Tuning a nanobody against a DUF2384 domain-containing protein

A surface that mixes oily side chains with charged and polar ones sets a chemical problem: covering nonpolar groups is generally favorable, but stripping water from polar groups costs energy unless they find new partners. A 114-residue nanobody faced this problem at a largely helical site on its target, a DUF2384 domain-containing protein from Alcaligenaceae.

Target sequence: MTESQRVSSIKAGLQTIWADAIKNAFEVSSPNMLVLMNLSSSTLERRRKSAQPLDLVASERLDRIASVALMAEGVFEDQEAAARWMSSSNVALGGDAPVMLCETELGARQVRRVLNALEWGGVV

Starting nanobody: QVQLVETGGGLVQPGGSLRLSCTASGFISRLDVFTWYRQAPGKQRELVAVIAYNSDSTNYTDSVRGRFTISRDNTKNMVYLQMNSLKPEDTAVYYCNVDGNESWGQGTQVTVSS

Here is the predicted structure of the unmutated complex.
Amino acid sequence: MTESQRVSSIKAGLQTIWADAIKNAFEVSSPNMLVLMNLSSSTLERRRKSAQPLDLVASERLDRIASVALMAEGVFEDQEAAARWMSSSNVALGGDAPVMLCETELGARQVRRVLNALEWGGVV
Amino acid sequence: QVQLVETGGGLVQPGGSLRLSCTASGFISRLDVFTWYRQAPGKQRELVAVIAYNSDSTNYTDSVRGRFTISRDNTKNMVYLQMNSLKPEDTAVYYCNVDGNESWGQGTQVTVSS
């Protein structure tokens, strides 16, 4: 997906099923998924029931997680290994799981730095 | 990029059933979301049904809920749309795609006519 297509998709709003895909891929608890999207459970369920897209904020947050995950898949060249890395506590990241650090853009930048270091053979 | 091939369309009477198939090739991520769309002449392409590649999560537009069922077989990289209780308003070219994929298949024509 090009950056232009990603911007268009985020502005149009991602479908709620994206939250399910991320939750399943990285074994994120339901409370933590709400934190990642900055949504209440009632708002998420209302949008799911009516097939309404998520708002801009939630959509951008999910896209950020997906983007970092795709980078990890490229680094590990193994989808399962990337998923395990994204969901596991990481000492180089202060003990947090990379997926949860993607709650903020600054956290996602830290995750990207570690991924870059791994690709070039460094330890971070 | 993912290449999609849609099959299974045809001419059917109101109340009839069809099963559409979508074969996907190329790189498919655990995060991918597959969507069936349809486009009637002179209308914009609209979402019909969605399924996550790696979960049981599905959703449908209201006009097809209860009549259509989306499913997948990840071992074959196939996505299906079982269409029951078909109505003339379901007449369209049906497409499948993965969110964010730029390439579209040729689609498969579904015509519901008495």
């Amino acid at each position: 997906m090009t950056e232009s297509q990603r911007v268009s998709s985020i502005k149009a709003g991602l479908q709620t099923i994206w939250a399910d895909a991320i939750k399943n891929a990285f074994e994120v608890s339901s409370p933590n998924m709400l934190v990642l999207m900055n949504l209440s459970s009632s708002t998420l369920e209302r949008r799911r029931k009516s097939a309404q897209p998520l708002d801009l904020v939630a959509s951008e947050r999910l896209d950020r997680i997906a983007s970092v995950a795709l980078m990890a898949e490229g680094v590990f060249e193994d989808q399962e290994a990337a998923a395990r890395w994204m969901s596991s506590s990481n000492v180089a990241l202060g003990g947090d799981a990379p997926v949860m650090l993607c709650e903020t853009e600054l956290g996602a930048r830290q995750v990207r730095r570690v991924l870059n270091a791994l690709e070039w053979g460094g330890v971070v | 990029q993912v290449q999609l091939v849609e099959t299974g369309g045809g001419l059917v009477q109101p109340g009839g059933s069809l099963r559409l198939s979508c074969t996907a090739s190329g790189f498919i991520s655990r995060l991918d979301v597959f969507t069936w769309y349809r486009q009637a002449p002179g209308k914009q392409r609209e979402l019909v049904a969605v399924i996550a590649y790696n979960s049981d999560s599905t959703n449908y537009t209201d006009s097809v809920r209860g009549r259509f069922t989306i499913s997948r077989d990840n071992t074959k990289n196939m996505v299906y749309l079982q269409m029951n209780s078909l109505k003339p308003e379901d007449t369209a070219v049906y497409y499948c795609n993965v969110d964010g994929n730029e390439s579209w298949g040729q689609g498969t024509q579904v015509t519901v006519s008495s």

Every structure, and every gain, loss or lack of change described here, was estimated by computation rather than measured. Numbering is sequential along each chain and follows no antibody scheme; CDR1, CDR2 and CDR3 are the nanobody's variable loops. Each candidate was made from, and compared with, the best design so far, called the parent. Substituted residues always belong to the binder.

The first candidate changed asparagine 59 to serine in CDR2. The starting nanobody could not be placed reliably on the target, so its contacts were unknown. The prediction: a worse binder. The candidate's placement was also uncertain, leaving the loss unexplained.

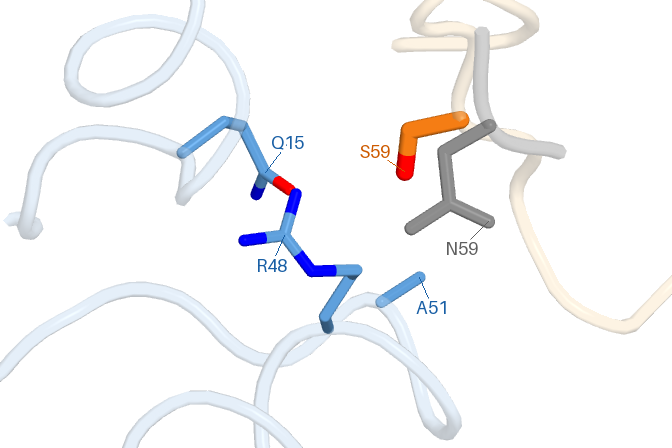
Asparagine 59 to serine, with the old side chain gray, the new one orange, and target residues Gln15, Arg48 and Ala51 blue. Each close-up shows one of several predicted models, with close polar atoms joined by dashes; the discussion ignores those that don't recur across predictions.

The next candidate changed asparagine 59 to tyrosine, replacing a small amide with an aromatic ring. With this substitution, predicted binding went down. Again there was no dependable structure to interpret.

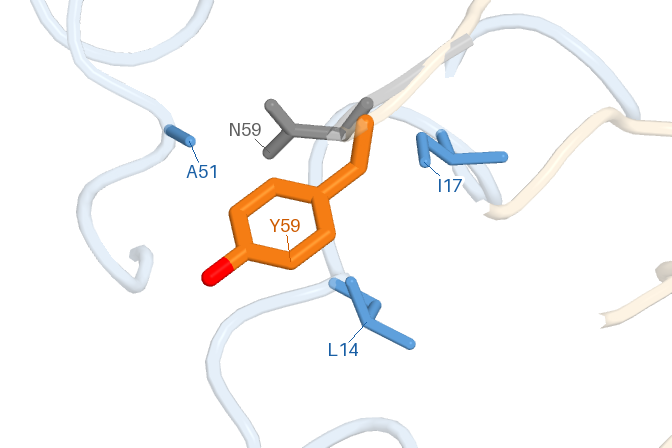
Asparagine 59 to tyrosine, with the parent laid onto the candidate's pose, near target Leu14, Ile17 and Ala51.

Arginine 30 to histidine, in CDR1, was paired with asparagine 59 to valine. This candidate's modelled grip was looser than before. Its position remained unsettled, and neither substitution could be blamed alone.

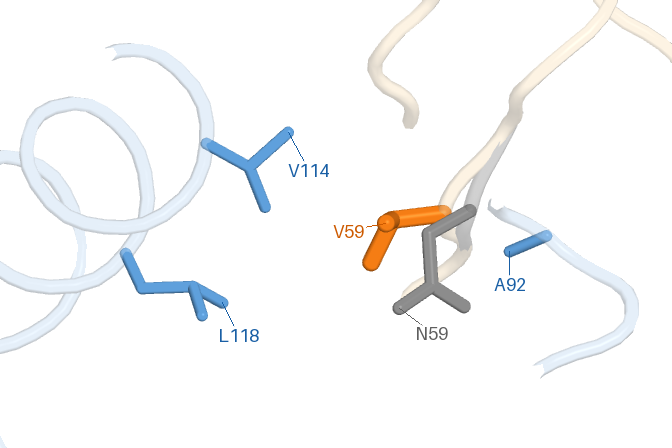
Asparagine 59 to valine, with the parent laid onto the candidate's pose, near target Ala92, Val114 and Leu118.

Asparagine 54 to arginine and asparagine 59 to histidine came together in CDR2. The takeaway was that computed binding deteriorated, with no trustworthy contacts to show why.

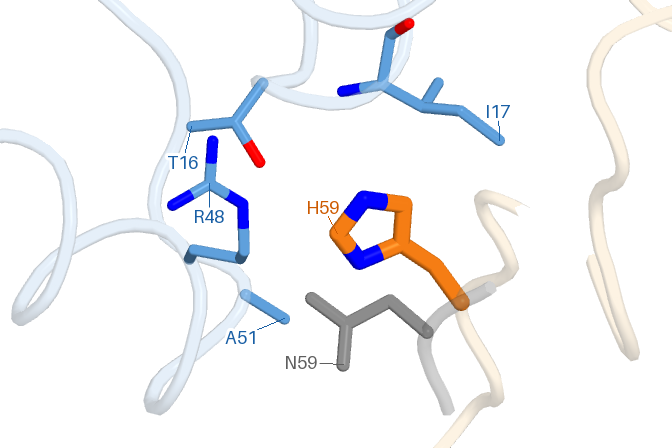
Asparagine 59 to histidine, with target Thr16, Ile17, Arg48 and Ala51.

Leucine 31 to valine shortened a nonpolar side chain in CDR1. In the prediction, this looked like a worse binder than the parent. Lost reach was a possible cause, but the pose was too uncertain to tell.

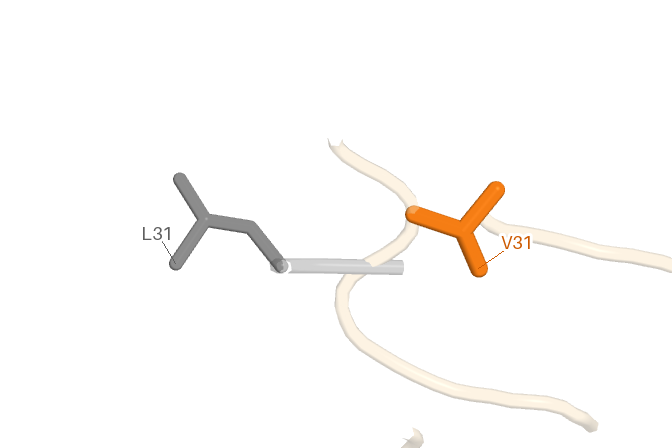
Leucine 31 to valine, with the parent laid onto the candidate's pose and no target residue close enough to draw.

Valine 33 to proline put a backbone-constraining ring into CDR1. The estimate: essentially no change in binding. No clear pose emerged, and the starting nanobody remained the parent.

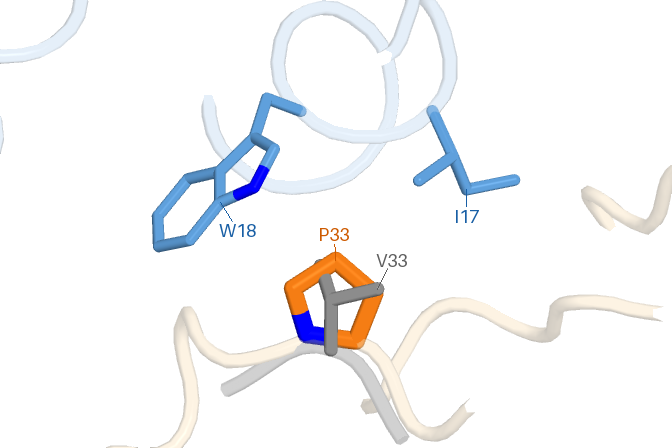
Valine 33 to proline, with target Ile17 and Trp18.

Leucine 31 to phenylalanine was combined with serine 55 to glycine, in CDR2. When both were made, predicted binding fell. Without a reliable complex, the cause stayed open.

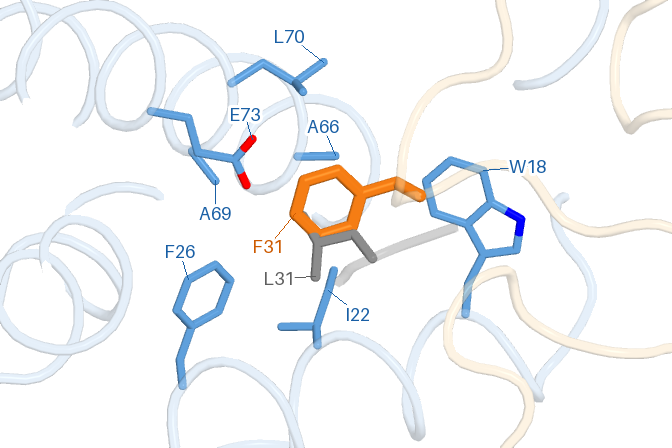
Leucine 31 to phenylalanine, with target residues including Ile22, Phe26, Ala66 and Leu70.

Arginine 30 to isoleucine replaced a long, charged side chain of unknown contacts with a branched hydrocarbon. The modelled grip was tighter than before, and this candidate became the parent. The nanobody now had a credible pose, in which Ile30 rested against target Ala25 and its backbone hydrogen-bonded to target Glu73. A compact nonpolar group probably suited the alanine's methyl better than a flexible, well-hydrated arginine did.

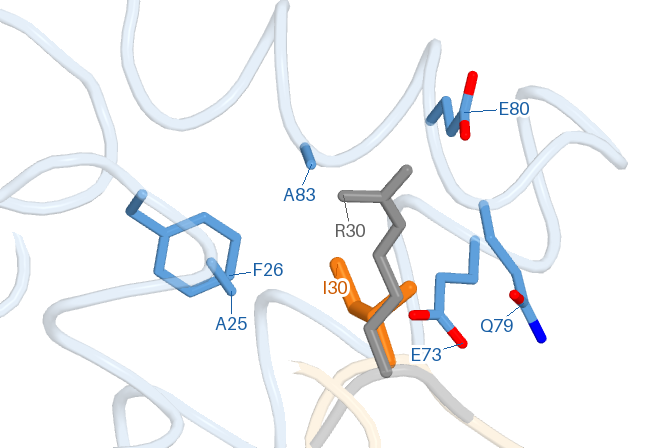
Arginine 30 to isoleucine, with target residues including Ala25, Glu73 and Gln79.

Aspartate 99 to asparagine altered a CDR3 residue that both touched and hydrogen-bonded to target Trp18. The upshot was that predicted binding improved, and the substitution was kept. Asn99 still lay against Trp18 but lacked the hydrogen bond. The contacts alone did not explain the gain; perhaps a neutral amide was cheaper than a carboxylate to shield from water.

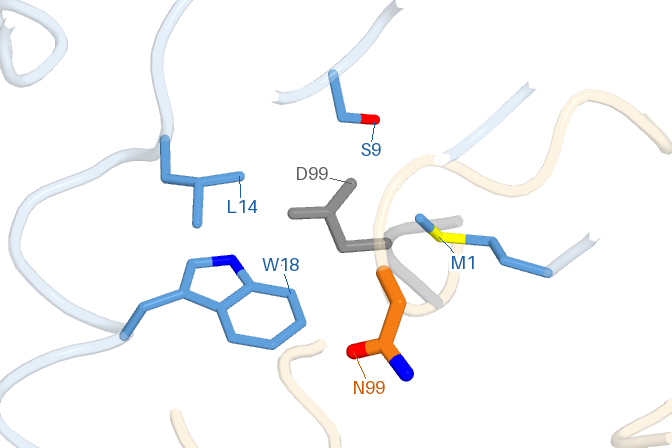
Aspartate 99 to asparagine, with target Met1, Ser9, Leu14 and Trp18.

Serine 55 to histidine and serine 57 to tryptophan enlarged two CDR2 residues. Ser55 had touched and hydrogen-bonded to target Asn24, while Ser57 had done the same with target Asp20 and also met Ile17. In the model, this looked like a far worse binder than the parent, and it could no longer be placed with confidence. Either ring may have crowded a close approach that serine allowed.

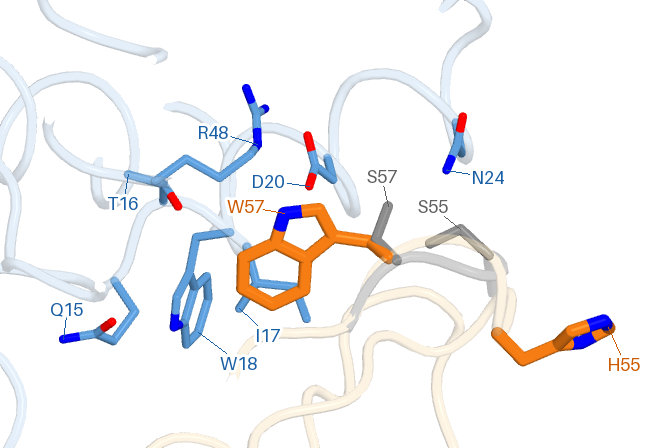
Serine 55 to histidine and serine 57 to tryptophan, laid onto the parent's pose, with target residues including Ile17, Asp20 and Asn24.

Leucine 31 to tyrosine changed a side chain nestled among target Ile22, Phe26 and Ala66. The prediction: a far worse binder. Tyr31 hydrogen-bonded to the target backbone at Ala66 and Leu70 and touched Ala66 and Ala69, but it left Ile22 and Phe26. Binder Ile30 also lost its backbone bond to target Glu73. The new polar bonds apparently could not repay the disrupted nonpolar fit.

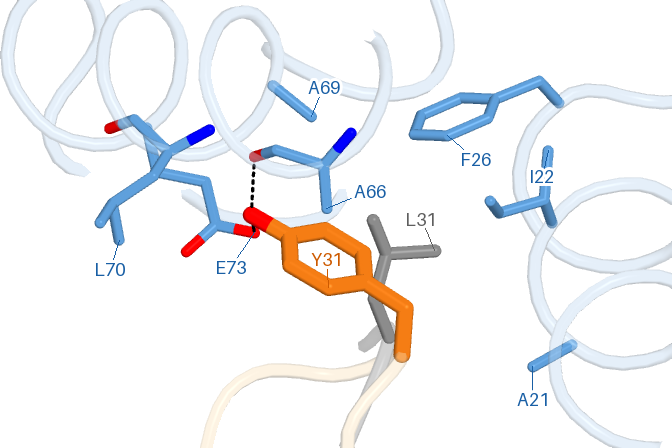
Leucine 31 to tyrosine, with target residues including Ile22, Phe26, Ala66, Ala69 and Leu70.

Asparagine 59 to glutamine lengthened a residue that, in this parent, hydrogen-bonded to the backbone of target Arg48 and touched Ala51. With the extra methylene, computed binding went down. Gln59 instead bonded to target Thr16 and leaned on Ile17. Asparagine's particular reach seemed to matter, consistent with the earlier losses involving this position.

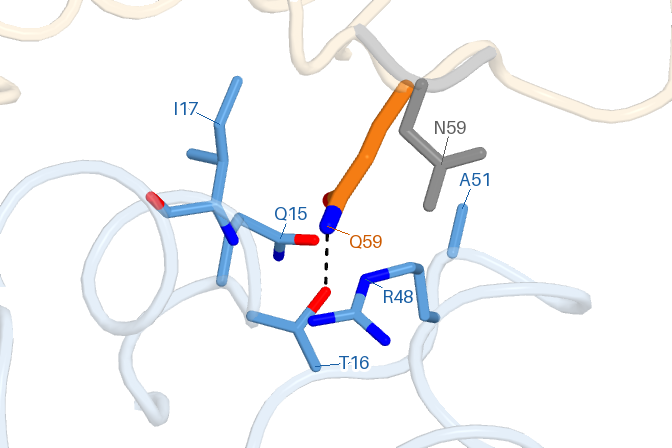
Asparagine 59 to glutamine, with target residues including Thr16, Ile17, Arg48 and Ala51.

Aspartate 32 to serine and valine 33 to isoleucine came together in CDR1. Asp32 had no persistent target contact, while Val33 lay against target Ile17 and Trp18. The predicted grip was tighter than before, and both were carried forward. Ser32 likewise found no regular partner, whereas Ile33 kept the valine's contacts and added target Ala21. Fuller nonpolar packing was a plausible reason, although removing the neighboring charge could also have helped.

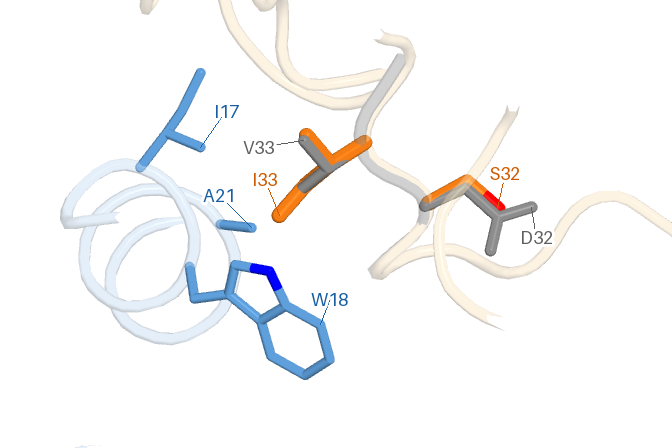
Aspartate 32 to serine and valine 33 to isoleucine, with target Ile17, Trp18 and Ala21.

Serine 29 to asparagine, in CDR1, accompanied asparagine 54 to valine. Ser29 had hydrogen-bonded to target Glu73, and Asn54 had only grazed target Ala21, Asn24 and Ala25. The takeaway was that modelled binding deteriorated sharply. Asn29 merely brushed target Glu73 and Gln79, and Val54 made no lasting contact. Losing the serine's hydrogen bond may have contributed, but the two effects could not be separated.

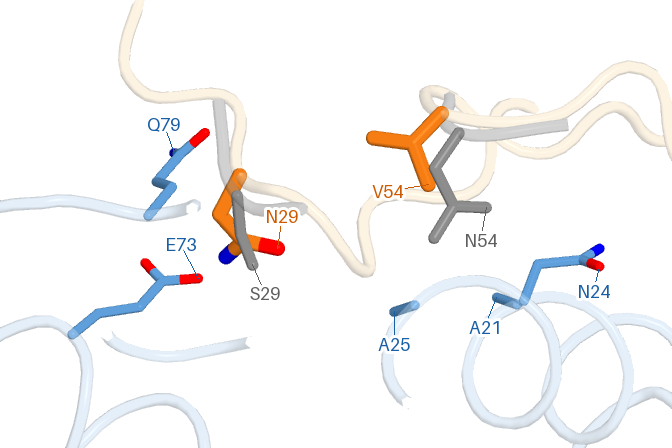
Serine 29 to asparagine and asparagine 54 to valine, with target Ala21, Asn24, Ala25, Glu73 and Gln79.

Isoleucine 30 to arginine and isoleucine 33 to valine restored two starting residues. In the parent, Ile30 touched target Ala25, Glu73 and Gln79, and Ile33 covered target Ile17, Trp18 and Ala21. By computation, this looked like a much worse binder than the parent. Arg30 formed a salt bridge with target Glu80, touched Gln79 and bonded to it through its own backbone, but left Ala25. Binder Val33 and Leu31 both lost target Ala21. Taken together, the changes suggested that a new charge pair could not replace the lost packing.

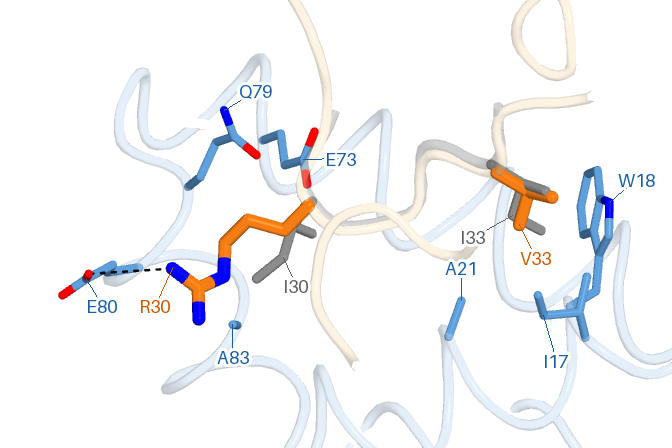
Isoleucine 30 to arginine and isoleucine 33 to valine, with target residues including Trp18, Ala21, Gln79 and Glu80.

Threonine 58 to arginine changed a CDR2 residue that only skimmed target Ile17. The estimate: no real change in binding, so the parent stayed. Arg58 made the same glancing contact, suggesting that its added bulk and charge remained mostly in water.

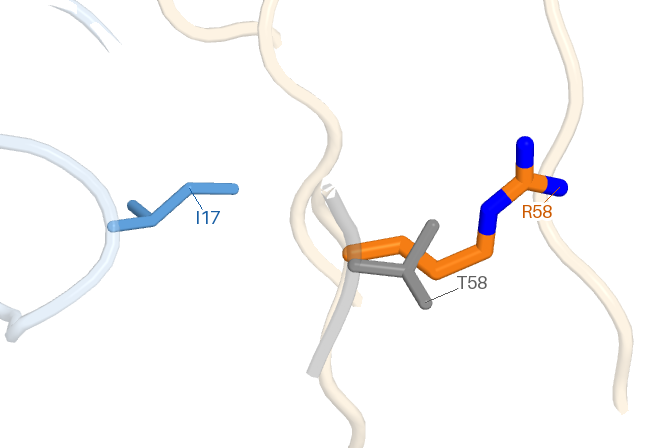
Threonine 58 to arginine, with target Ile17.

Leucine 31 to phenylalanine was now made alone, with the leucine contacting target Ala21, Ile22, Phe26 and Ala66. With the ring in place, predicted binding went down. Phe31 gained target Ala69 and Leu70 but lost Ile22. Elsewhere, binder Ser55 parted from target Asn24, and binder Arg65 lost its hydrogen bond to the backbone of target Lys49. The bulkier group may have nudged the whole nanobody out of register.

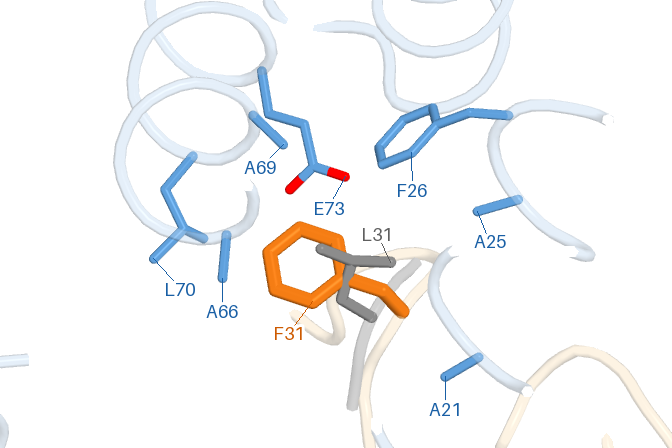
Leucine 31 to phenylalanine, with target residues including Ala21, Phe26, Ala66, Ala69 and Leu70.

Leucine 31 to lysine and threonine 58 to serine changed that same closely packed leucine and the threonine beside target Ile17. The modelled grip was far looser than before, and no reliable pose remained. Placing a charge among nonpolar groups was a plausible cause, though the lysine was not tested alone.

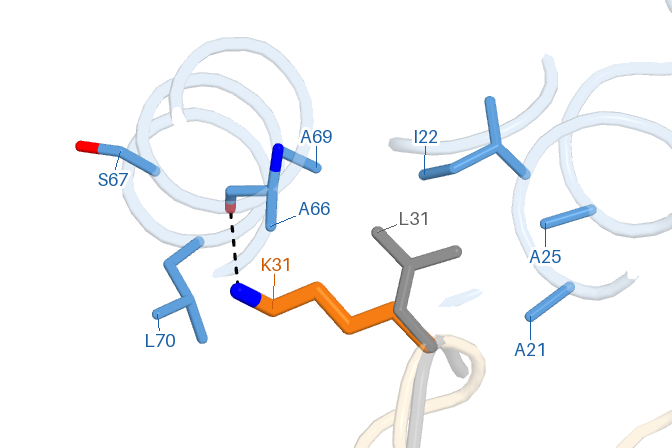
Leucine 31 to lysine, with target residues including Ala21, Ile22, Ala66 and Leu70.

Leucine 31 to isoleucine moved the branch point of the side chain touching target Ala21, Ile22, Phe26 and Ala66. The upshot was that predicted binding held about steady, and the parent was retained. Ile31 kept all those partners except Ala21, suggesting that size and nonpolar character mattered more than exact branching.

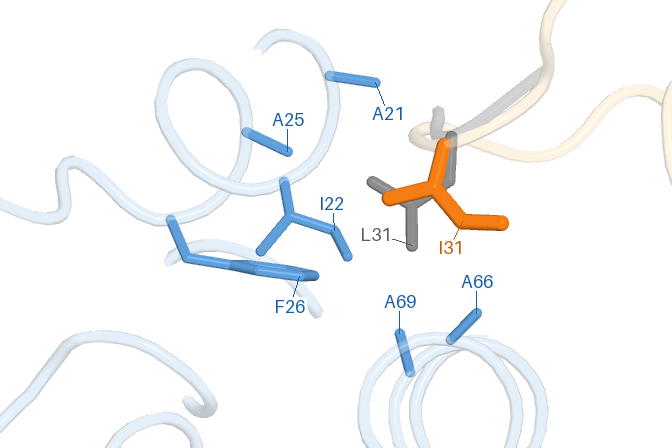
Leucine 31 to isoleucine, with target residues including Ala21, Ile22, Phe26 and Ala66.

The best design overall carried arginine 30 to isoleucine, aspartate 32 to serine, valine 33 to isoleucine and aspartate 99 to asparagine. It had a confidently modelled interface and was predicted to bind far better than the start.

Final nanobody: QVQLVETGGGLVQPGGSLRLSCTASGFISILSIFTWYRQAPGKQRELVAVIAYNSDSTNYTDSVRGRFTISRDNTKNMVYLQMNSLKPEDTAVYYCNVNGNESWGQGTQVTVSS

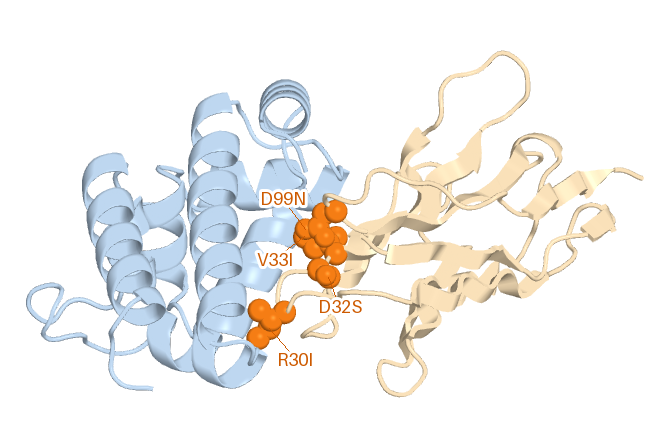
The final complex, with the target pale blue, the binder pale orange, and side chains that differ from the start as orange spheres.

For this target, the predictions favored a branched, nonpolar CDR1: isoleucine at 30 against target Ala25, leucine or isoleucine at 31 among target Ile22, Phe26 and Ala66, and isoleucine at 33 across target Ile17, Trp18 and Ala21, introduced together with serine at 32. Binder Val50 and Ala52 also covered target Ile17, and neutral asparagine was preferred to aspartate at 99, beside target Trp18.

Around that core, the predictions favored keeping short polar residues: Ser29 for target Glu73, Ser55 and Ser57 for target Asn24 and Asp20, and Asn59 for the backbone of target Arg48, although the serines were changed only in paired substitutions. Position 58 tolerated arginine. The models argued against aromatic rings or a shorter valine at 31 and against replacing Asn59, and, on paired evidence, against a charge at 31 or added bulk at 55 and 57.